The target is an HD/PDEase domain-containing protein from Mycobacteriales, and the sequence used may be just one domain of it. The site is a mostly helical surface that mixes nonpolar side chains with histidines and other polar groups.

Target sequence: MEYTARIDRAITTAAMAHDGQYRKVSGVPYVSHPIGVALITAQYTGNEDAVIAALFHDILEDVSPDIYSADRMRDEFGEHVTEIVANVSEIKSEGGRTRP

The starting design is a 91-residue minibinder: SDLRNARELKKIIRELKRILAGPISDRKLARAIKKAIRVLNALKGHPKVAEDWDHAIIFVGIIKSAQTRLETRKATEFLVMVLEAIVKKLQ

The two are predicted to dock like this:
């Protein structure tokens, strides 16, 4: 899969959206996580929208809409990316609830 | 347990492979995906499979948003590969 200007903008967007967030165990900037996920996703698919959705997969759950909203994601990266990200969030919500 | 979850995933993988062997039935695929989601939720936060878990959830999201039959088939094939990786790590 080629590294495109659209992929580059998506990485920048994810970095800005997750700014100030850190992984609990390692303490590194949180964005390292979705970047790694996106790189692995790219090994399995040539679909650029799927790779960008992997970069964004935690944004709707972890980032305030005031910083980066679903509407802005749709405007900047399209409906298909946003649908995948929303579906990922919905799937996590359906069965991702923490039980005591 | 890890072994119980691995056994359940093996059943789901076989079901997905049968679906992939011919024209994809949306109804059968949706049913298999629901089963996969239940097992994946039981594995949420599991340290051995955390990265694979994210990939599996992403591919499920791609399947649900697929715009073509080819996209559905390819995303399902990749989901099978990710679920197989999870099974290996749980055993």
């Amino acid at each position: 899969m080629e590294y495109t200007a659209r992929i580059d903008r998506a990485i920048t967007t994810a970095a800005m959206a997750h700014d100030g967030q850190y992984r609990k165990v390692s303490g590194v900037p949180y964005v390292s996580h979705p970047i790694g996920v996106a790189l692995i996703t790219a090994q399995y698919t040539g679909n650029e929208d799927a790779v960008i959705a992997a970069l964004f997969h935690d944004i709707l759950e972890d980032v305030s809409p005031d910083i980066y909203s679903a509407d802005r994601m749709r405007d900047e990266f399209g409906e298909h990316v946003t649908e995948i990200v929303a579906n990922v969030s919905e799937i996590k919500s359906e069965g991702g609830r923490t039980r005591p | 347990s890890d072994l119980r979850n691995a056994r359940e995933l093996k059943k789901i993988i076989r079901e997905l492979k049968r679906i992939l062997a011919g024209p994809i039935s949306d109804r059968k695929l949706a049913r298999a995906i629901k089963k996969a989601i239940r097992v994946l939720n039981a594995l949420k936060g599991h340290p051995k499979v955390a990265e694979d878990w994210d990939h599996a959830i992403i591919f499920v999201g791609i399947i649900k948003s697929a715009q073509t039959r080819l996209e559905t088939r390819k995303a399902t094939e990749f989901l099978v590969m990710v679920l197989e990786a999870i099974v290996k790590k749980l055993q």

The binder's third helix lies across the target's Val37, Ile40, Ile84 and Ile91, while its fourth helix meets the target's Tyr44. Every structure and effect described here is a prediction, with no binding measurements behind it. Each variant is compared with the current lead, the best design up to that point.

## Variant 1: I58T and I62L

In the binder's third helix, Ile58 touches the target's Val37 and His57, and Ile62 its Ala50 and Ile84. The predicted effect of substituting both is negative. Thr58 keeps the same partners, Leu62 trades Ile84 for the target's Thr41, and the binder's Ser65 loses a hydrogen bond to the target's Asn87. Either a hydroxyl in nonpolar surroundings or leucine's different branching could be responsible.

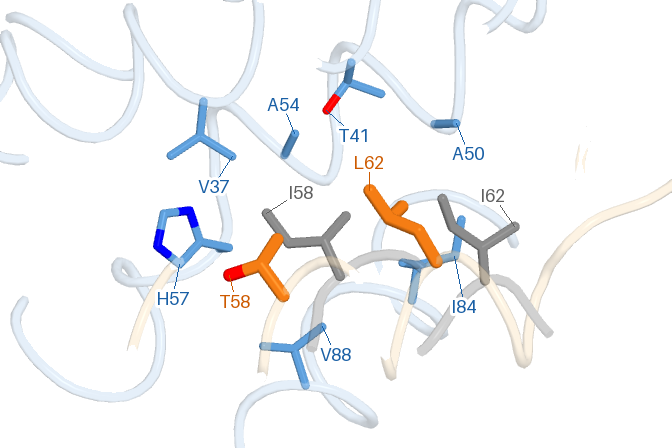
I58T and I62L near the target's Val37, Ala50, His57 and Ile84, with old side chains gray, new ones orange and target residues blue. Here and below, any dashes link polar atoms that lie close in one sampled model; the text goes by what most predictions agree on, which may be fewer bonds.

## Variant 2: A50K

The binder's Ala50, in the third helix, has no lasting contact with the target. The predicted effect of lysine here is neutral. It finds no partner either, which probably explains why the added charge matters little.

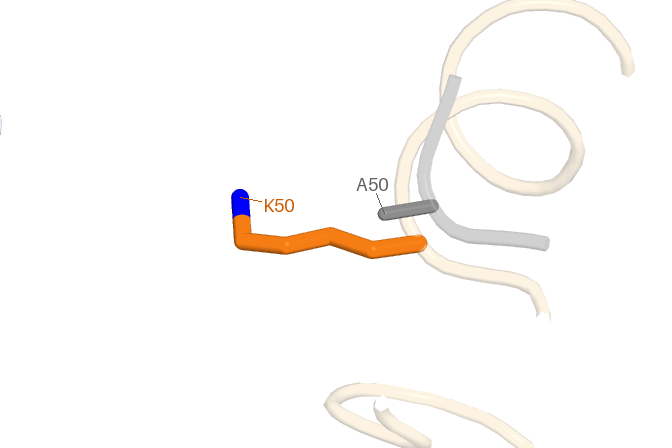
A50K, with no target residue near enough to draw.

## Variant 3: H55L

His55, in the binder's third helix, rests against the target's Val37 and Ile40. With leucine, the variant comes out far ahead in the prediction and becomes the current lead. Leu55 touches Ile40, and the binder's Ser65 gains a backbone-mediated hydrogen bond with the target's His80. This greasy patch offers a polar imidazole no hydrogen-bond partner, so a hydrocarbon side chain likely suits it better.

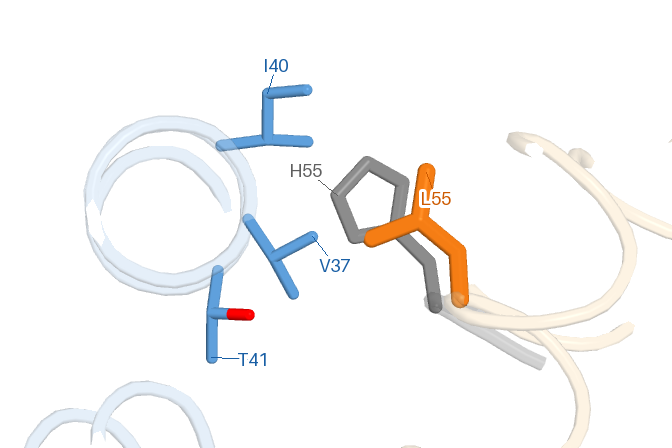
H55L beside the target's Val37, Ile40 and Thr41.

## Variant 4: K64L and K74V

Both binder lysines sit at the margin: Lys64, in the third helix, grazes the target's Asn87 and Ile91, and Lys74, in the fourth, its Tyr44. The predicted effect is strongly negative. Leu64 remains a glancing contact, and Val74 has no steady partner. The contacts explain little, though replacing exposed charges with hydrophobic groups is often costly.

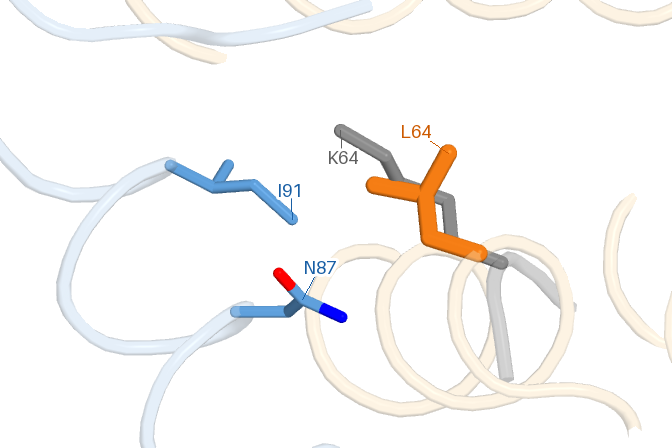
K64L near the target's Asn87 and Ile91.

## Variant 5: E71A and F78L

In the binder's fourth helix, Glu71 hydrogen-bonds to the target's Asn47, and Phe78 leans on its Tyr44. This pair falls far behind in the prediction. Ala71 no longer reaches the target, while Leu78 still meets Tyr44. Removing the polar side chain may be the cost, but the two substitutions cannot be separated here.

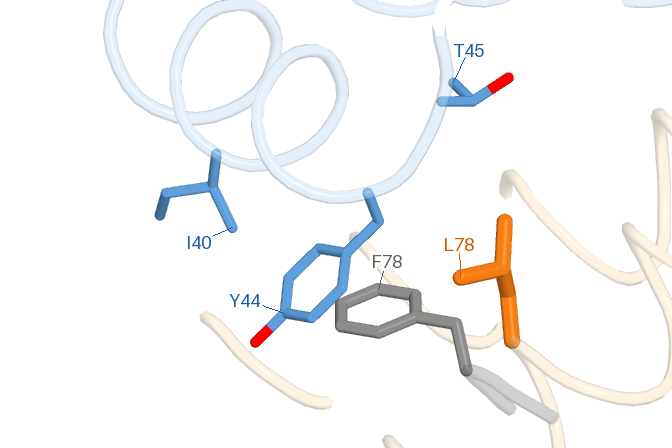
F78L with the target's Ile40, Tyr44 and Thr45.

## Variant 6: L55I

The binder's Leu55 contacts the target's Ile40. Isoleucine comes out about level in the prediction, so leucine stays. Ile55 reaches both Val37 and Ile40, and the binder's Asp54 gains a salt bridge to the target's Lys92. The two similarly hydrophobic isomers appear interchangeable, and extra contacts do not guarantee a better design.

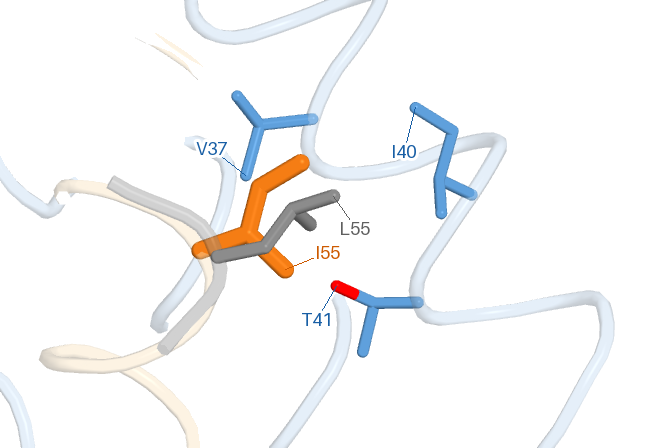
L55I against the target's Val37, Ile40 and Thr41.

## Variant 7: E71K

This substitution reverses the charge of the binder's Glu71, the hydrogen-bond partner of the target's Asn47. Its predicted effect is negative. Lys71 holds no steady contact, and the binder's Ser65 loses its hydrogen bonds to the target's His80 and Asn87, although others form nearby. A positive charge may sit poorly at this edge.

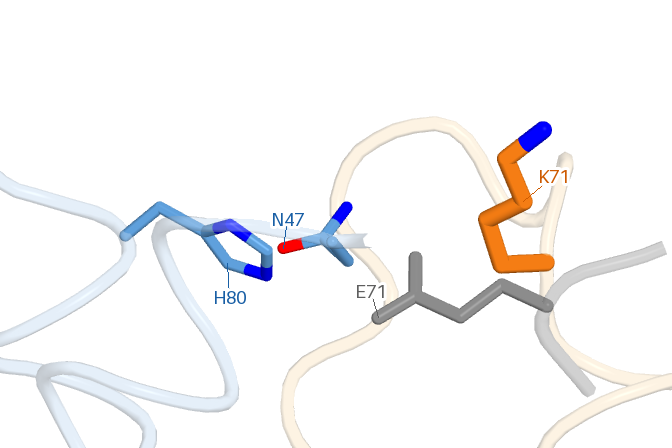
E71K near the target's Asn47 and His80.

## Variant 8: E71R

Arginine now replaces the same binder glutamate that bonds to the target's Asn47. The variant comes out behind in the prediction. Arg71 only brushes the target's Asn47 and His80. With lysine and arginine faring alike, their shared charge is a plausible cause.

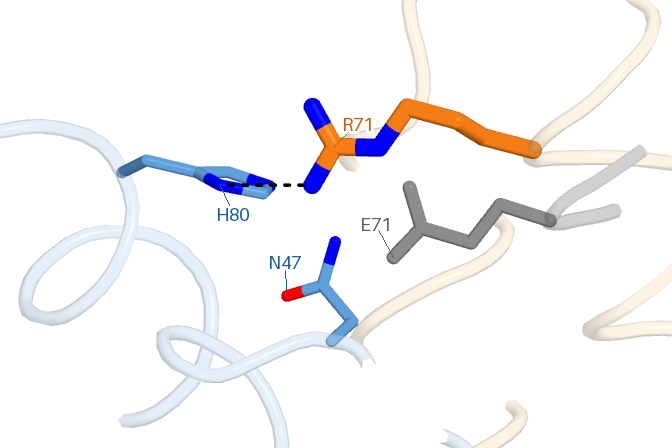
E71R near the target's Asn47 and His80.

## Variant 9: D54A and I57P

In the binder's third helix, Asp54 hydrogen-bonds to the target's His33, and Ile57 lies against its Val88, Ile91 and Lys92. Together the substitutions have a large negative predicted effect. Ala54 loses touch with the target, and Pro57 retains only Lys92. Proline lacks the backbone NH that a helix needs, so distortion may add to the lost contacts.

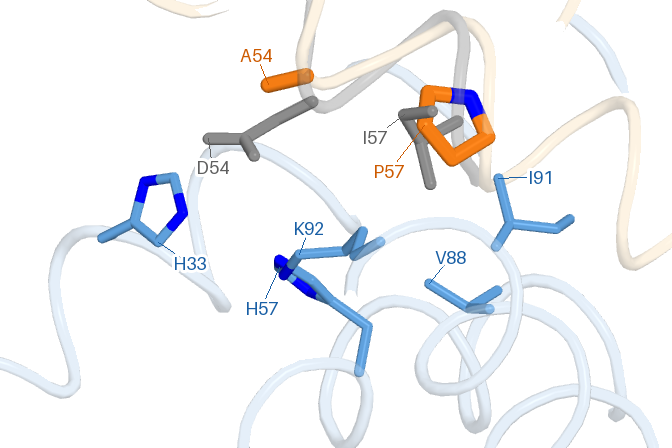
D54A and I57P facing the target's His33, Val88, Ile91 and Lys92.

## Variant 10: D54T and I58Q

The binder's Asp54 bonds to the target's His33, while Ile58, a helical turn along, sits against the target's Ala54 and His57. The prediction puts this variant far behind. It yields no reliable binding arrangement, so new contacts cannot be read. Losing the carboxylate, making position 58 polar, or both may unsettle the center of the interface.

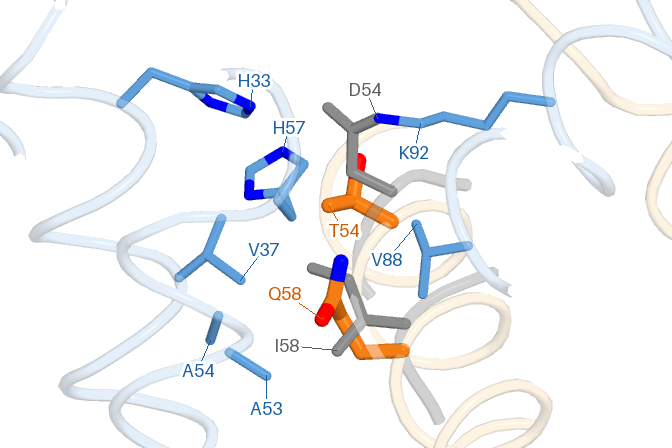
D54T and I58Q with the target's His33, Val37, Ala54 and His57.

## Variant 11: K74V

Here the binder's Lys74, which skims the target's Tyr44, is substituted alone. The predicted effect is negative. Val74 also skims Tyr44, so local contacts offer no explanation, but valine's weak preference for helices might. The setback is smaller than in variant 4, suggesting that K64L carried its own cost there.

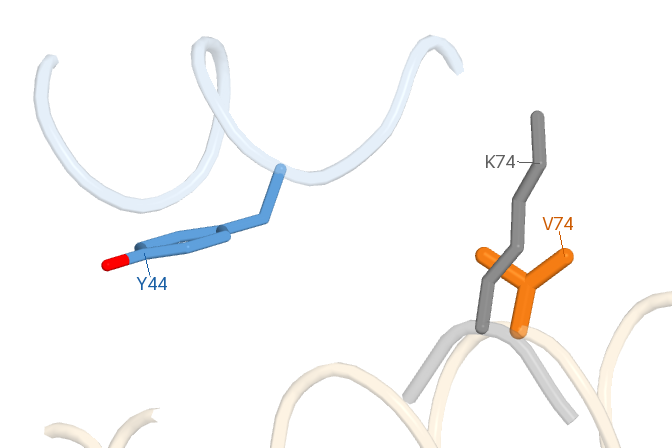
K74V beside the target's Tyr44.

## Variant 12: E71Q and M81Q

Two residues of the binder's fourth helix become glutamine: Glu71, bonded to the target's Asn47, and Met81, resting on its Tyr44. The variant comes out ahead in the prediction, and both substitutions are carried forward. Gln71 lightly touches the target's Asn47 and His80, Gln81 grazes Tyr44, and the backbone of the binder's Gly61 gains a hydrogen bond to the target's Asn87.

That bond also appeared in variants 7 and 8, so it hardly explains the gain, and neither glutamine can be credited alone. The result does show that the Asn47 hydrogen bond is dispensable in this combination.

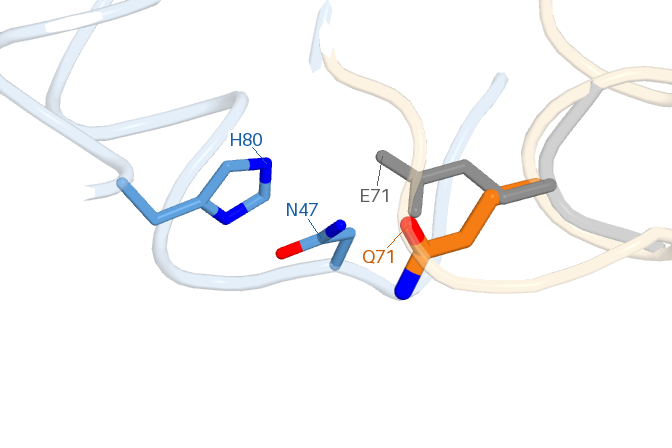
E71Q near the target's Asn47 and His80.

## Variant 13: F78V

The binder's Phe78 lies against the target's Tyr44. Valine leaves the prediction essentially unchanged, and phenylalanine is kept. Val78 still reaches Tyr44, so an aromatic ring seems unnecessary. This hints that E71A mattered more in variant 5, though both the lead and the replacement differ.

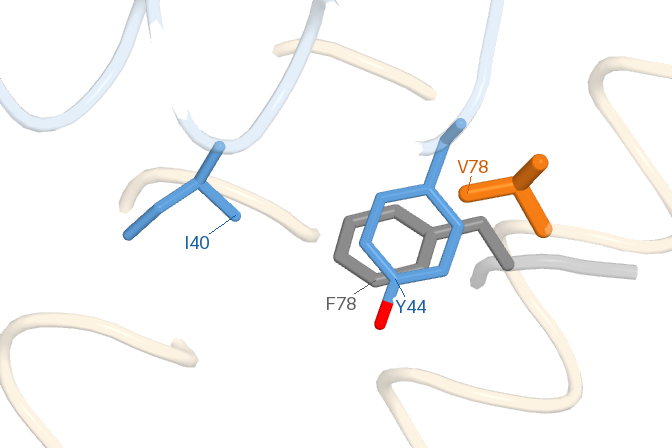
F78V with the target's Ile40 and Tyr44.

## Variant 14: L55V

This substitution shortens the binder's Leu55, which touches the target's Ile40. The predicted effect is positive, making this the current lead. Val55 meets both Ile40 and Tyr44, and the binder's Glu51 gains a salt bridge to the target's Arg23 and contacts with its Val37 and Ile40. The binder's Asp54 loses its hydrogen bond to the target's His33. A smaller side chain that is still nonpolar may let the helix settle more favorably.

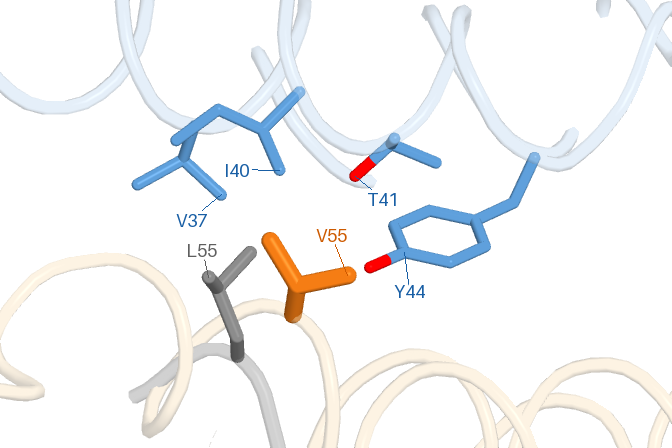
L55V among the target's Val37, Ile40, Thr41 and Tyr44.

## Variant 15: F59P and K64R

In the current lead's third helix, Phe59 covers the target's Tyr44 and Thr45, while Lys64 touches its Ile91 and forms a salt bridge with its Glu94. The variant comes out behind in the prediction. Pro59 has no steady contact, and Arg64 meets the target's Asn87 and Ile91 without the salt bridge. The missing ring, the mid-helix proline and the lost ion pair could each contribute.

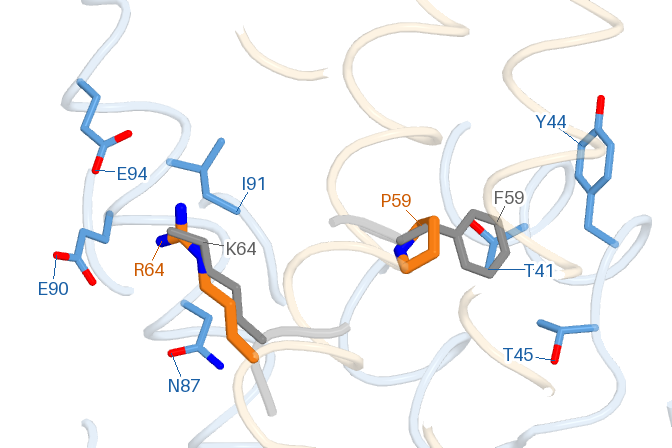
F59P and K64R near the target's Tyr44, Thr45, Asn87, Ile91 and Glu94.

## Variant 16: S65I and V82M

The binder's Ser65, in the third helix, contacts the target's Glu83, and Val82, in the fourth, its Tyr44. Enlarging both has a strongly negative predicted effect. The binder docks differently, with Ile65 against the target's His33, Gly36 and Val37, and Met82 against its Ile91. The original arrangement may lack room for one or both larger side chains.

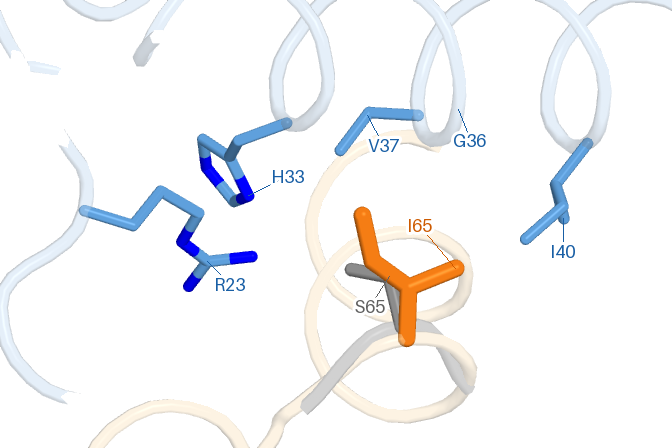
S65I near the target's His33, Gly36 and Val37, with the old binder laid onto the new pose.

## Variant 17: W53Y and A85E

Trp53, in the binder's third helix, lies against the target's Lys92, and Ala85, in the fourth, just reaches its Tyr44. The pair comes out ahead in the prediction and is kept. Tyr53 and Glu85 retain those contacts. The binder's Asp54 exchanges a hydrogen bond to the target's His57 for one to its His33, and no longer sits close to the target's Asp58. Reduced repulsion between the aspartates may help, but neither substitution is tested alone.

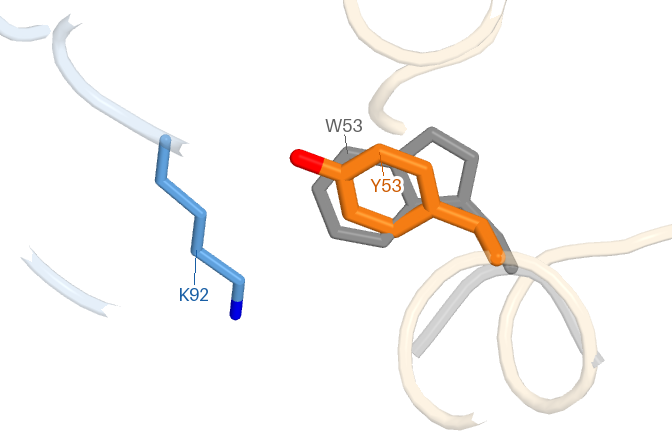
W53Y beside the target's Lys92.

## What the target wants

Variant 17 is the best design overall, combining W53Y, H55V, E71Q, M81Q and A85E. It comes out far ahead of the start in the prediction, with a confidently modelled interface.

Final sequence: SDLRNARELKKIIRELKRILAGPISDRKLARAIKKAIRVLNALKGHPKVAEDYDVAIIFVGIIKSAQTRLQTRKATEFLVQVLEEIVKKLQ

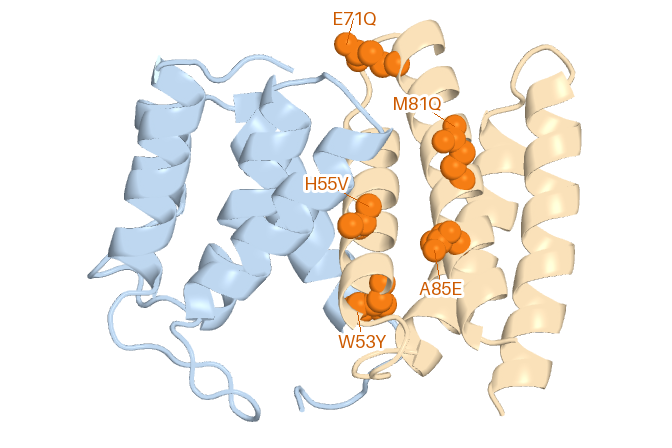
The final complex, with the target pale blue, the binder pale orange and side chains that differ from the start as orange spheres.

The predictions favor a largely nonpolar face on the binder's third helix. The clearest evidence is at position 55, facing the target's Ile40, where leucine and isoleucine outdo histidine and valine does better still. The binder's Ile57, Ile58 and Ile62 cover the target's Val88 and Ile91, Ala54 and His57, and Ala50 and Ile84, respectively. The binder's Phe59, Phe78 and Val82 gather around the target's Tyr44, with valine also tolerated at 78. Support for keeping the three isoleucines, Phe59 and Val82 comes from their contacts and from paired substitutions only.

Around this core, the favored design has an aspartate at binder position 54, engaging the target's His33 and Lys92, and an aromatic ring at 53 against that lysine. It keeps lysines at 64 and 74 and has neutral glutamines at 71 and 81. The predictions argue against positive charge at 71 and valine at 74 and, less directly, against proline in the third helix, a polar residue at 58, and added bulk at 65 and 82 together.